Target, a DUF2147 domain-containing protein from Pseudomonadota: MLLTWAPHAVQAAQAAQAHGLWRSADQRAVIAFAPCHDRAEQLCGTIAWDADAGTPADTCGVLIARLKRHDGEAWRDGWAYDPRSHKHYKAVLRVQQDTLNLRAFIGTELLGETEEMKRVSQLPPGCAAQP

Starting binder, an antibody Fv with one heavy and one light variable domain: VH: EVQLLESGGGLVRPGGSLRLSCAASEFIDEDDALVWVRQAPGKGLEWVSAILLEDDSTYYADSVKSRFTISRDNSKNTLYLQMNSLRAEDTAVYYCARVFEEDGKPKMLWGRGTLVTVSS VL: QSVLTQPPSVSAAPGQKVAVSCSGSSSNIGGRSVSWYQQLPGTAPKLLIYDNKLRPSGIPDRFSGSKSGTSATLGITGLQTGDEADYYCGTGDIRDGIYVFGGGTRLTVL

In silico complex, binder last:
Amino acid sequence: MLLTWAPHAVQAAQAAQAHGLWRSADQRAVIAFAPCHDRAEQLCGTIAWDADAGTPADTCGVLIARLKRHDGEAWRDGWAYDPRSHKHYKAVLRVQQDTLNLRAFIGTELLGETEEMKRVSQLPPGCAAQP
Amino acid sequence: EVQLLESGGGLVRPGGSLRLSCAASEFIDEDDALVWVRQAPGKGLEWVSAILLEDDSTYYADSVKSRFTISRDNSKNTLYLQMNSLRAEDTAVYYCARVFEEDGKPKMLWGRGTLVTVSS
Amino acid sequence: QSVLTQPPSVSAAPGQKVAVSCSGSSSNIGGRSVSWYQQLPGTAPKLLIYDNKLRPSGIPDRFSGSKSGTSATLGITGLQTGDEADYYCGTGDIRDGIYVFGGGTRLTVL
């Protein structure tokens, strides 16, 4: 009985490592990962800054990922959305230190690709986000 | 636990055809992918073809495109590779492989291979 | 010649460590996930590493992977005689019709 809560506390701390601001691999976007507003146990990724802000190609505010559960190693049972191609993928998300890896795939994870994102502390100006 | 067994290899002349089969011993999940990889004698690995079972989409290496057709029979847990217009450079051991997930982690299972020899 | 370059052979003594390199370009390793495969003599290949550094179930942690720039490395520690095999890196996207393997590296445990 007493040992069952300890695994949940460790798992919750590992799940929270994804929270924060993350710069995309092409450096043209910053994604904010946070608990989903409608389901706080789930993880949501939203474009918080976009190099194309204020143009027709602007993707600010777009929800590009949702992950439903964390298994102690990774966020799983999720999807990712590429707003440029308008395609949805299954997704798995892992964090190691200041690197977030969002793996997008069809079918099985083994046949996917990973976008590596780096943690940042501040948003660039340009989106609706304010200093 | 799932075992894959390739069959249908053999000796064929250039321009000929063969159909390879890959039989799975157990149910194959709709989230799986099935692939063909070949290895010429004394050489390295070369990817040939894949099918994604979720939507039956098929993919081919440029070296075999238009000559080879990957397909499956859902009712028999069997993967096929129809090989037409065979050339000497198609000589290889042909492996099938299953790409799947076990306990939420990806895994890959390979058959033992079947030899195709294309020779005059 | 493969577009992914591996040394033809490497060797080390039992209990030691070894690294197998895989060199590519920005159009393959630089932008895509790398997998590693082991092929023991006379057998089918086996997946060792996927997505640059992740291990499938059943692969011991003495096998490791890393990627930097356009190069990938397979590390093996605590070498055993049973590790003598050919090792292949692989990368690509089957949806583009492009998946390539390196030329292979033969590991000898002396």
């Amino acid at each position: 009985m007493l040992l069952t809560w300890a695994p949940h506390a460790v798992q919750a701390a590992q799940a929270a490592q994804a929270h924060g601001l993350w710069r995309s691999a092409d450096q043209r976007a910053v994604i904010a990962f946070a608990p989903c507003h409608d389901r706080a146990e789930q993880l949501c990724g939203t474009i918080a800054w976009d190099a194309d802000a204020g143009t027709p190609a602007d993707t600010c505010g777009v929800l590009i990922a949702r992950l439903k559960r964390h298994d102690g190693e990774a966020w799983r049972d999720g999807w990712a959305y590429d707003p440029r191609s308008h395609k949805h993928y299954k997704a798995v998300l892992r964090v190691q230190q200041d690197t977030l890896n969002l793996r997008a795939f069809i079918g099985t994870e083994l046949l996917g690709e990973t976008e590596e994102m780096k943690r940042v502390s501040q948003l660039p100006p340009g989106c609706a986000a304010q200093p | 636990e799932v075992q894959l067994l390739e069959s249908g290899g053999g000796l064929v002349r250039p321009g000929g055809s063969l159909r390879l089969s890959c039989a799975a011993s157990e149910f194959i999940d709709e989230d799986d992918a099935l692939v063909w990889v070949r290895q010429a004698p004394g050489k390295g690995l070369e990817w040939v073809s894949a099918i994604l079972l979720e939507d039956d989409s098929t993919y081919y290496a440029d070296s075999v495109k238009s000559r080879f057709t990957i397909s499956r029979d859902n009712s028999k847990n069997t993967l096929y590779l129809q090989m037409n217009s065979l050339r000497a450079e198609d000589t290889a051991v042909y492996y099938c492989a299953r790409v799947f997930e076990e306990d939420g982690k990806p895994k890959m299972l390979w058959g033992r291979g079947t030899l195709v020899t294309v020779s005059s | 010649q493969s577009v992914l370059t591996q040394p033809p052979s490497v060797s080390a003594a039992p209990g030691q460590k070894v690294a197998v390199s895989c060199s590519g370009s920005s159009s393959n390793i630089g932008g895509r996930s790398v997998s590693w495969y082991q092929q023991l003599p006379g057998t089918a290949p086996k997946l060792l590493i996927y997505d640059n550094k992740l291990r499938p179930s059943g692969i011991p942690d003495r096998f490791s992977g890393s990627k930097s720039g356009t190069s990938a490395t397979l590390g093996i520690t605590g070498l055993q005689t049973g590790d003598e095999a050919d090792y292949y890196c692989g990368t690509g996207d089957i949806r583009d019709g492009i998946y390539v393997f390196g030329g292979g590296t033969r590991l000898t445990v002396l």

Residues were numbered sequentially along each chain as shown. The structures and binding outcomes reported here were all computed; none was measured.

The site on the target combined a greasy patch with a dense set of charges. Its loop from Ile106 to Leu111 carried the hydrophobic side chains of Ile106, Leu110 and Leu111. Around it lay basic residues (Arg69, Arg76, Lys90, Arg94, Arg103) and acidic ones (Asp71, Glu73, Glu109, Glu113). In the starting model, heavy Val99 and Pro106 and light Leu47, Tyr50 and Ile94 covered the leucines. Heavy Asp31 and Glu54 formed salt bridges with target Lys90, and light Asp51 formed one with target Arg103. Light Arg32 rested against target Glu113.

Round 1 tested heavy E54P, in CDR-H2. Against the target, the E54P variant was predicted to perform on par with the running best, which was still the starting design. Glu54 had formed a salt bridge with target Lys90, and its side chain had hydrogen-bonded to the backbone of Gly107. Pro54 kept only a slight contact with Gly107. Proline has no charge to offer Lys90, so the even result suggests that the lost contacts contributed little; heavy Asp31 also reached that lysine in the starting model. The mutation was not carried forward.

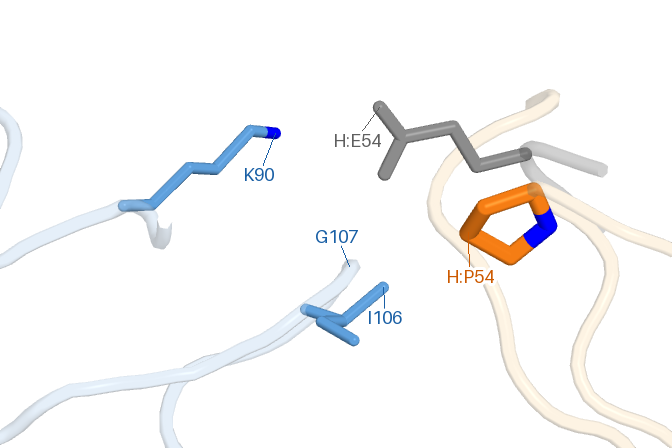
Heavy E54P in close-up, with the old side chain in gray, the new one in orange and target residues Lys90, Ile106 and Gly107 in blue. Each close-up shows one of several predicted models, with close polar atoms joined by dashes; the description keeps to bonds found in a majority of the models.

Round 2 tested heavy G104D, in CDR-H3. Our model suggested that G104D enhanced recognition of the target, and the variant became the running best. Gly104 had offered only a backbone hydrogen bond to target Arg76. Asp104 kept that bond, packed against Arg76 and added a salt bridge with target Arg69, although it also sat near the like-charged Asp71. The likely reason is charge: a negative side chain was placed between two arginines, and this appears to have outweighed the nearby aspartate.

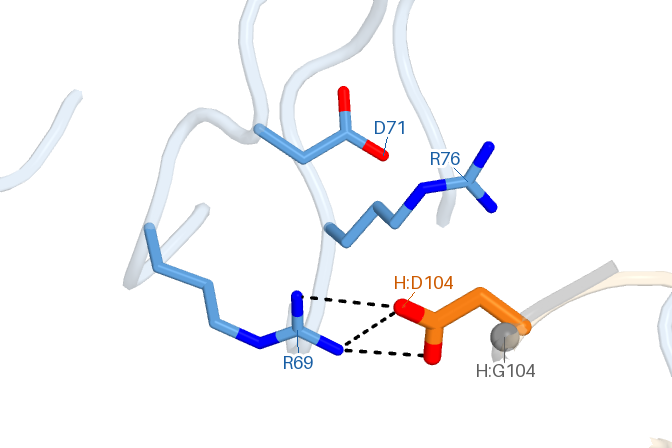
Heavy G104D in close-up, with target residues Arg69, Asp71 and Arg76.

Round 3 tested light S33T, in CDR-L1. With S33T applied, binding to the target was presumably enhanced, and the mutation was carried forward into the running best. Ser33 had hydrogen-bonded through its side chain to target Arg103 and Glu113, and through its backbone to Glu113. Thr33 kept the backbone bond and packed against target Thr114, while the side-chain bonds were absent from this model. Threonine is slightly larger than serine and keeps the hydroxyl, so the added packing may account for the gain.

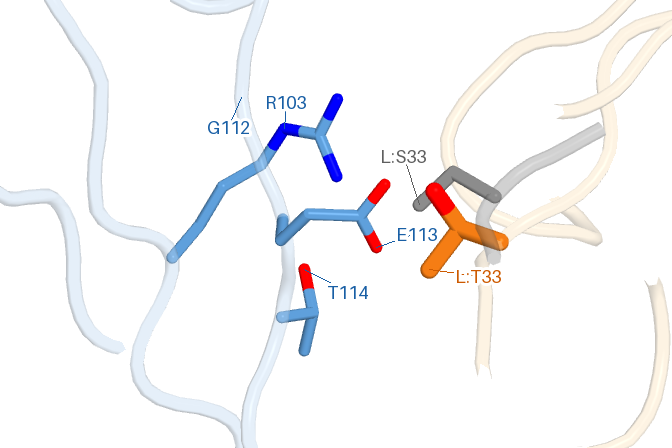
Light S33T in close-up, with target residues Arg103, Gly112, Glu113 and Thr114.

Round 4 tested heavy F100W, in CDR-H3. Annotation for the binder: F100W was predicted to make it bind the target far worse, and Phe100 was retained. Both the phenylalanine and the tryptophan touched target Thr108 only lightly. Elsewhere, heavy Val99 gained packing on Thr108, while heavy Met108 lost its packing on target Leu110. Tryptophan is the bulkier aromatic, and its size may have disturbed the loop, but the contacts alone do not explain so large a predicted loss.

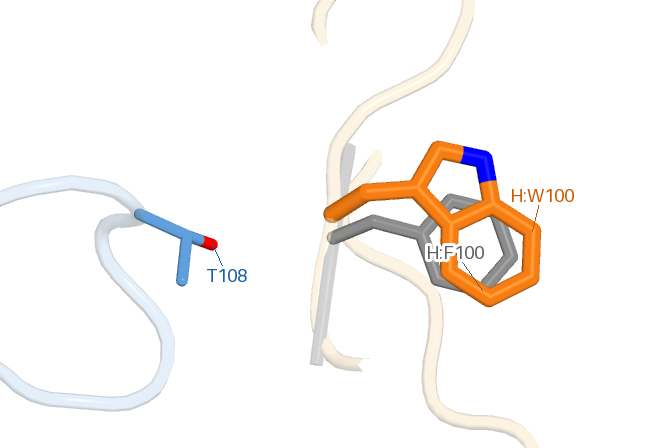
Heavy F100W in close-up, with target residue Thr108.

Round 5 combined two mutations in CDR-L3, light G92D + R95S. Against the target, the double variant was predicted to perform far worse than the running best, and neither mutation was kept. Gly92 had lain lightly against target Glu113; Asp92 brought a like charge close to that glutamate. Arg95 had made slight contacts with target Tyr89 and Ile106, and Ser95 made no steady contact at all. Repulsion at Glu113 and the loss of the long arginine side chain are both plausible causes, and this round could not separate them.

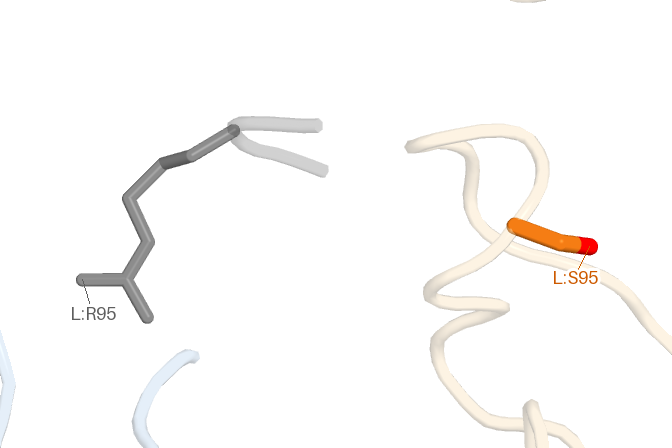
Light R95S in close-up, with the old binder laid onto the new pose; no target residue is close enough to be drawn.

Round 6 combined heavy K107R, in CDR-H3, with light G92D. Our model suggested that K107R + G92D hindered recognition of the target, so the running best stood. Lys107 had made no steady contact with the target, and Arg107 only grazed Leu110. Asp92, previously a glycine with a slight contact to Glu113, now formed a salt bridge with target Arg103. That new bridge evidently did not rescue the predicted binding. The contacts do not show why, and the pair leaves the responsible mutation open.

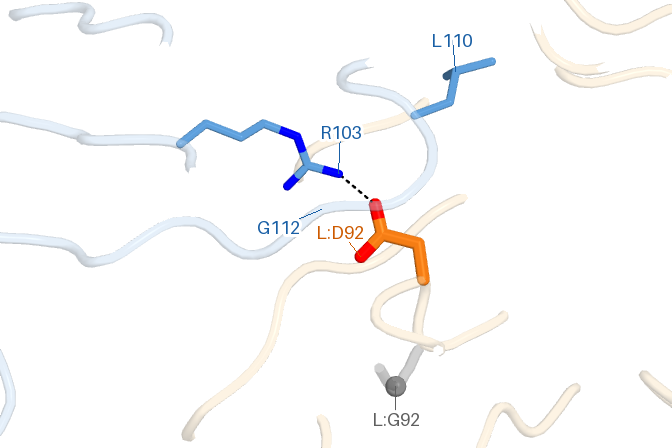
Light G92D in close-up, from the variant that also carried heavy K107R, with the old binder laid onto the new pose and target residues Arg103, Leu110 and Gly112.

Round 7 tested heavy A33P, in CDR-H1. With A33P applied, binding to the target was presumably reduced, and Ala33 stayed. The alanine had packed on target Leu111; the proline packed on both Leu111 and Gly107. Heavy Val99 also gained packing on Thr108, and light Arg32 gained a salt bridge with target Glu113. On contacts alone the variant looked richer, so the listed interactions do not explain its lower ranking.

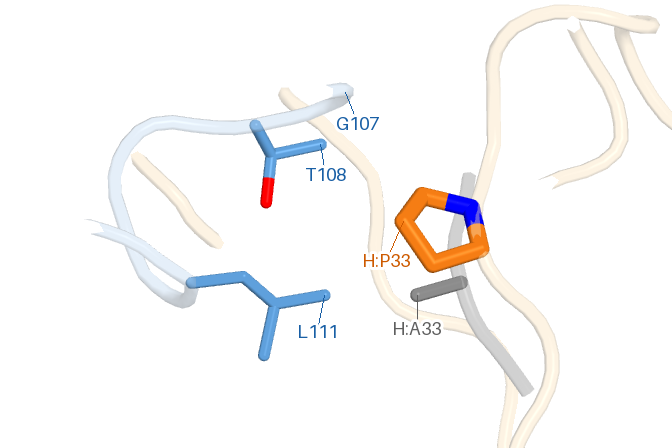
Heavy A33P in close-up, with target residues Gly107, Thr108 and Leu111.

Round 8 combined heavy D104S, in CDR-H3, with light R32D, in CDR-L1. Annotation for the binder: D104S + R32D was predicted to make it bind the target far worse, and both mutations were dropped. Asp104 had bridged to target Arg69 and packed on Arg76, while Arg32 had packed on target Glu113. The variant could not be placed reliably on the target, so its new contacts cannot be read. Charge offers a reasonable inference: serine removed a negative group facing arginines, and the new aspartate replaced a positive group beside a glutamate. Their separate shares remain unknown.

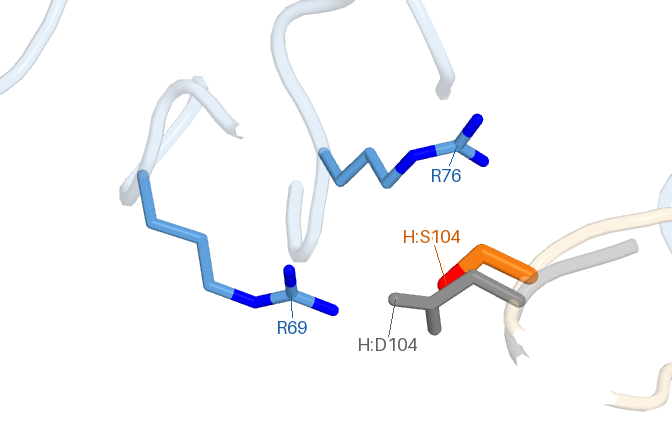
Heavy D104S in close-up, with the variant laid onto the earlier design's pose and target residues Arg69 and Arg76.

Round 9 tested light G92D alone. Against the target, the G92D variant was predicted to perform worse than the running best, and Gly92 was kept. Asp92 again formed a salt bridge with target Arg103 in place of glycine's slight contact with Glu113. In exchange, light Thr33 lost its backbone hydrogen bond to Glu113, heavy Glu101 lost packing on Thr108, and light Asp93 came close to the like-charged Glu113. More negative charge near that glutamate may have cost more than the bridge returned. The predicted loss was smaller than when R95S was also present, a hint that Arg95 mattered too.

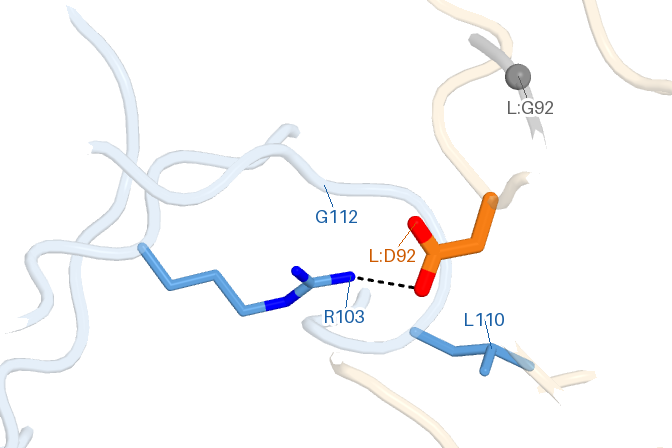
Light G92D in close-up as a single mutation, with the old binder laid onto the new pose and target residues Arg103, Leu110 and Gly112.

Round 10 tested light D51N, in CDR-L2. Our model suggested that D51N hindered recognition of the target, and Asp51 was retained. The aspartate had formed a salt bridge with target Arg103 and a hydrogen bond to Thr114, despite lying near the like-charged Glu109. Asn51 still packed on Arg103 and hydrogen-bonded to it, but the salt bridge and the Thr114 bond were gone. Light Arg32 and Thr33 also lost contacts with target Glu113. Asparagine is similar in size but neutral, so the missing charge opposite Arg103 is the likeliest reason.

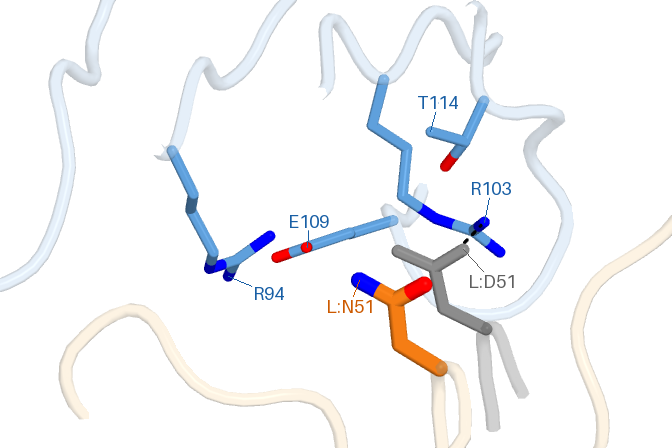
Light D51N in close-up, with target residues Arg94, Arg103, Glu109 and Thr114.

Round 11 combined heavy E54N, in CDR-H2, with heavy M108Y, in CDR-H3. With E54N + M108Y applied, binding to the target was presumably reduced, and the running best was unchanged. In that design Glu54 only brushed target Ile106 and Gly107, and Asn54 kept just the touch on Ile106. Met108 had packed on target Leu110, and so did Tyr108. With so little altered, the contacts do not explain the result or show which mutation was responsible.

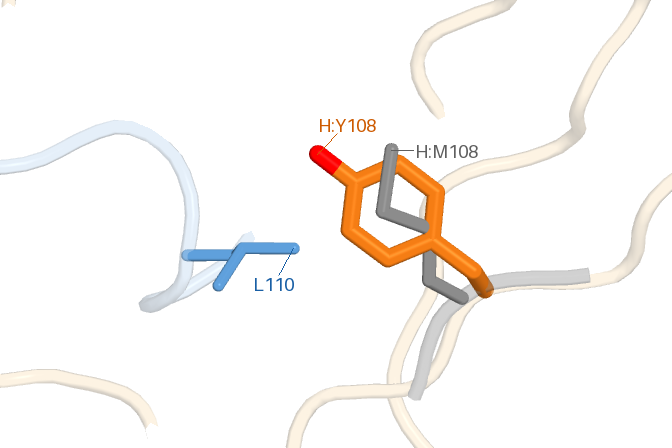
Heavy M108Y in close-up, with target residue Leu110.

Round 12 combined heavy V99L, in CDR-H3, with light I98R, in CDR-L3. Annotation for the binder: V99L + I98R was predicted to make it bind the target better, and both mutations entered the running best. Val99 had packed on target Leu110 and Leu111, and Leu99 did the same. Light residue 98 had no steady target contact before or after. Nearby, heavy Phe100 gained a backbone hydrogen bond to Thr108, heavy Glu101 a hydrogen bond to Thr108, and light Arg32 a salt bridge with Glu113. Leucine's larger hydrophobic side chain may suit the leucine patch, but the pair was not separated, so neither mutation can claim the gain.

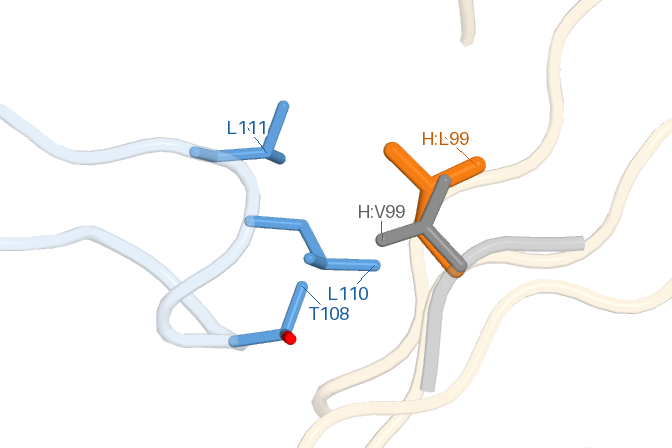
Heavy V99L in close-up, with target residues Thr108, Leu110 and Leu111.

Round 13 tested light T33H, in CDR-L1. Against the target, the T33H variant was predicted to perform far worse than the running best, and Thr33 stayed. The threonine had hydrogen-bonded to target Arg103, packed on Thr114 and bonded through its backbone to Glu113. His33 replaced all of this with one hydrogen bond to Glu113. At a distance, heavy Lys105 lost its salt bridge with target Glu73, and heavy Asp104 no longer packed on Arg76. Histidine is much bulkier than threonine, which may be why it did not fit here.

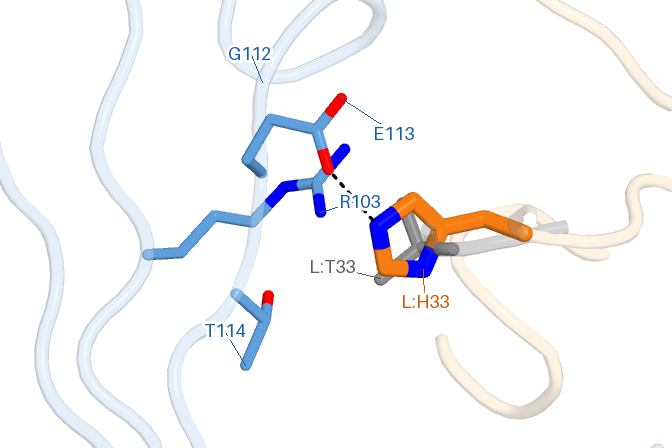
Light T33H in close-up, with target residues Arg103, Gly112, Glu113 and Thr114.

Round 14 tested light L54F, in CDR-L2. Our model suggested that L54F hindered recognition of the target, and Leu54 was kept. The leucine had packed on target Arg94; the phenylalanine packed on Arg94 and also on Gln96. Meanwhile heavy Met108 lost its packing on Leu110, and light Arg95 its packing on Ile106. The larger aromatic ring gained local contact, but may have done so at the expense of the hydrophobic patch.

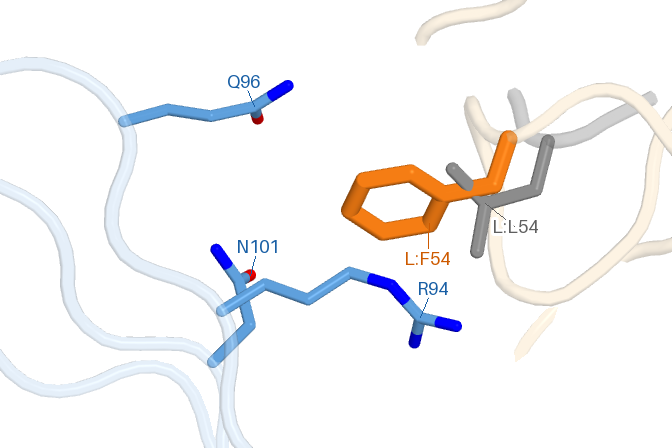
Light L54F in close-up, with target residues Arg94, Gln96 and Asn101.

Round 15 tested light D93S, in CDR-L3. With D93S applied, binding to the target was presumably maintained, and the running best kept Asp93. Neither the aspartate nor the serine made steady contact with the target. Heavy Phe100 lost its backbone hydrogen bond to Thr108 and light Ile94 its packing on Leu111, yet the predicted ranking hardly moved. The simplest inference is that a side chain without a partner, charged or merely polar, mattered little at this position.

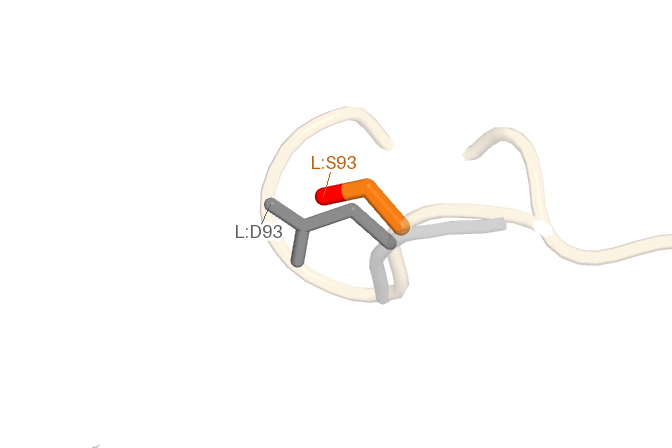
Light D93S in close-up; no target residue is close enough to be drawn.

The overall best was therefore the design from round 12, which carried heavy G104D and V99L with light S33T and I98R. It was predicted to bind far better than the starting design, and its modelled interface was confident.

Final binder: VH: EVQLLESGGGLVRPGGSLRLSCAASEFIDEDDALVWVRQAPGKGLEWVSAILLEDDSTYYADSVKSRFTISRDNSKNTLYLQMNSLRAEDTAVYYCARLFEEDDKPKMLWGRGTLVTVSS VL: QSVLTQPPSVSAAPGQKVAVSCSGSSSNIGGRTVSWYQQLPGTAPKLLIYDNKLRPSGIPDRFSGSKSGTSATLGITGLQTGDEADYYCGTGDIRDGRYVFGGGTRLTVL

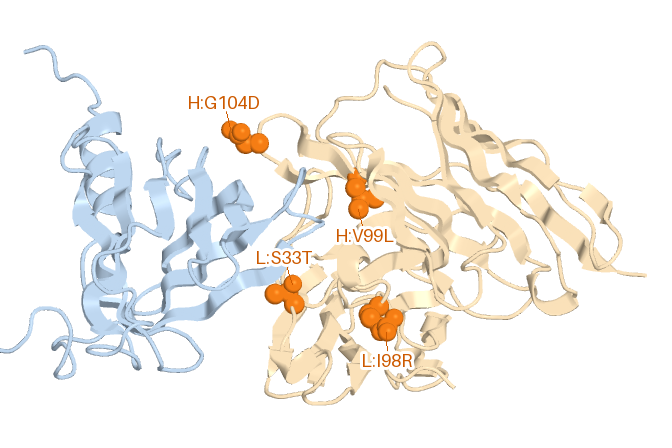
The whole final complex, with the target in pale blue, the binder in pale orange and the side chains that differ from the start as orange spheres.

Taken together, the predictions favored a binder that matched this target's charges while covering its leucines. Heavy position 104 called for an acid facing Arg69 and Arg76: aspartate outranked glycine, and serine appeared only in a pair that failed badly. Light position 51 also favored aspartate, opposite Arg103, over neutral asparagine. Light position 33 favored a small hydroxyl side chain, with threonine ahead of serine and bulky histidine far behind.

Against Leu110 and Leu111, the final model used heavy Leu99, Pro106 and Met108 with light Leu47, Tyr50 and Ile94. Leucine at heavy 99 was supported only together with light I98R. Heavy Phe100 and light Leu54 were better left alone than exchanged for larger aromatics, and heavy Ala33 was preferred to proline.

Near Glu113, the predictions advised against added acid. Light G92D ranked lower alone and in both pairs, even where it bridged to Arg103. Light Arg32, which paired with Glu113 in the final model, was best kept basic, though its replacement was tested only alongside D104S. Light Arg95 probably deserved keeping as well, on similarly indirect evidence. Heavy position 54 tolerated proline in the starting design, while asparagine was tried only in a losing pair, and light position 93 accepted serine without a clear change. These two positions appeared to offer more freedom than the charged and hydrophobic core.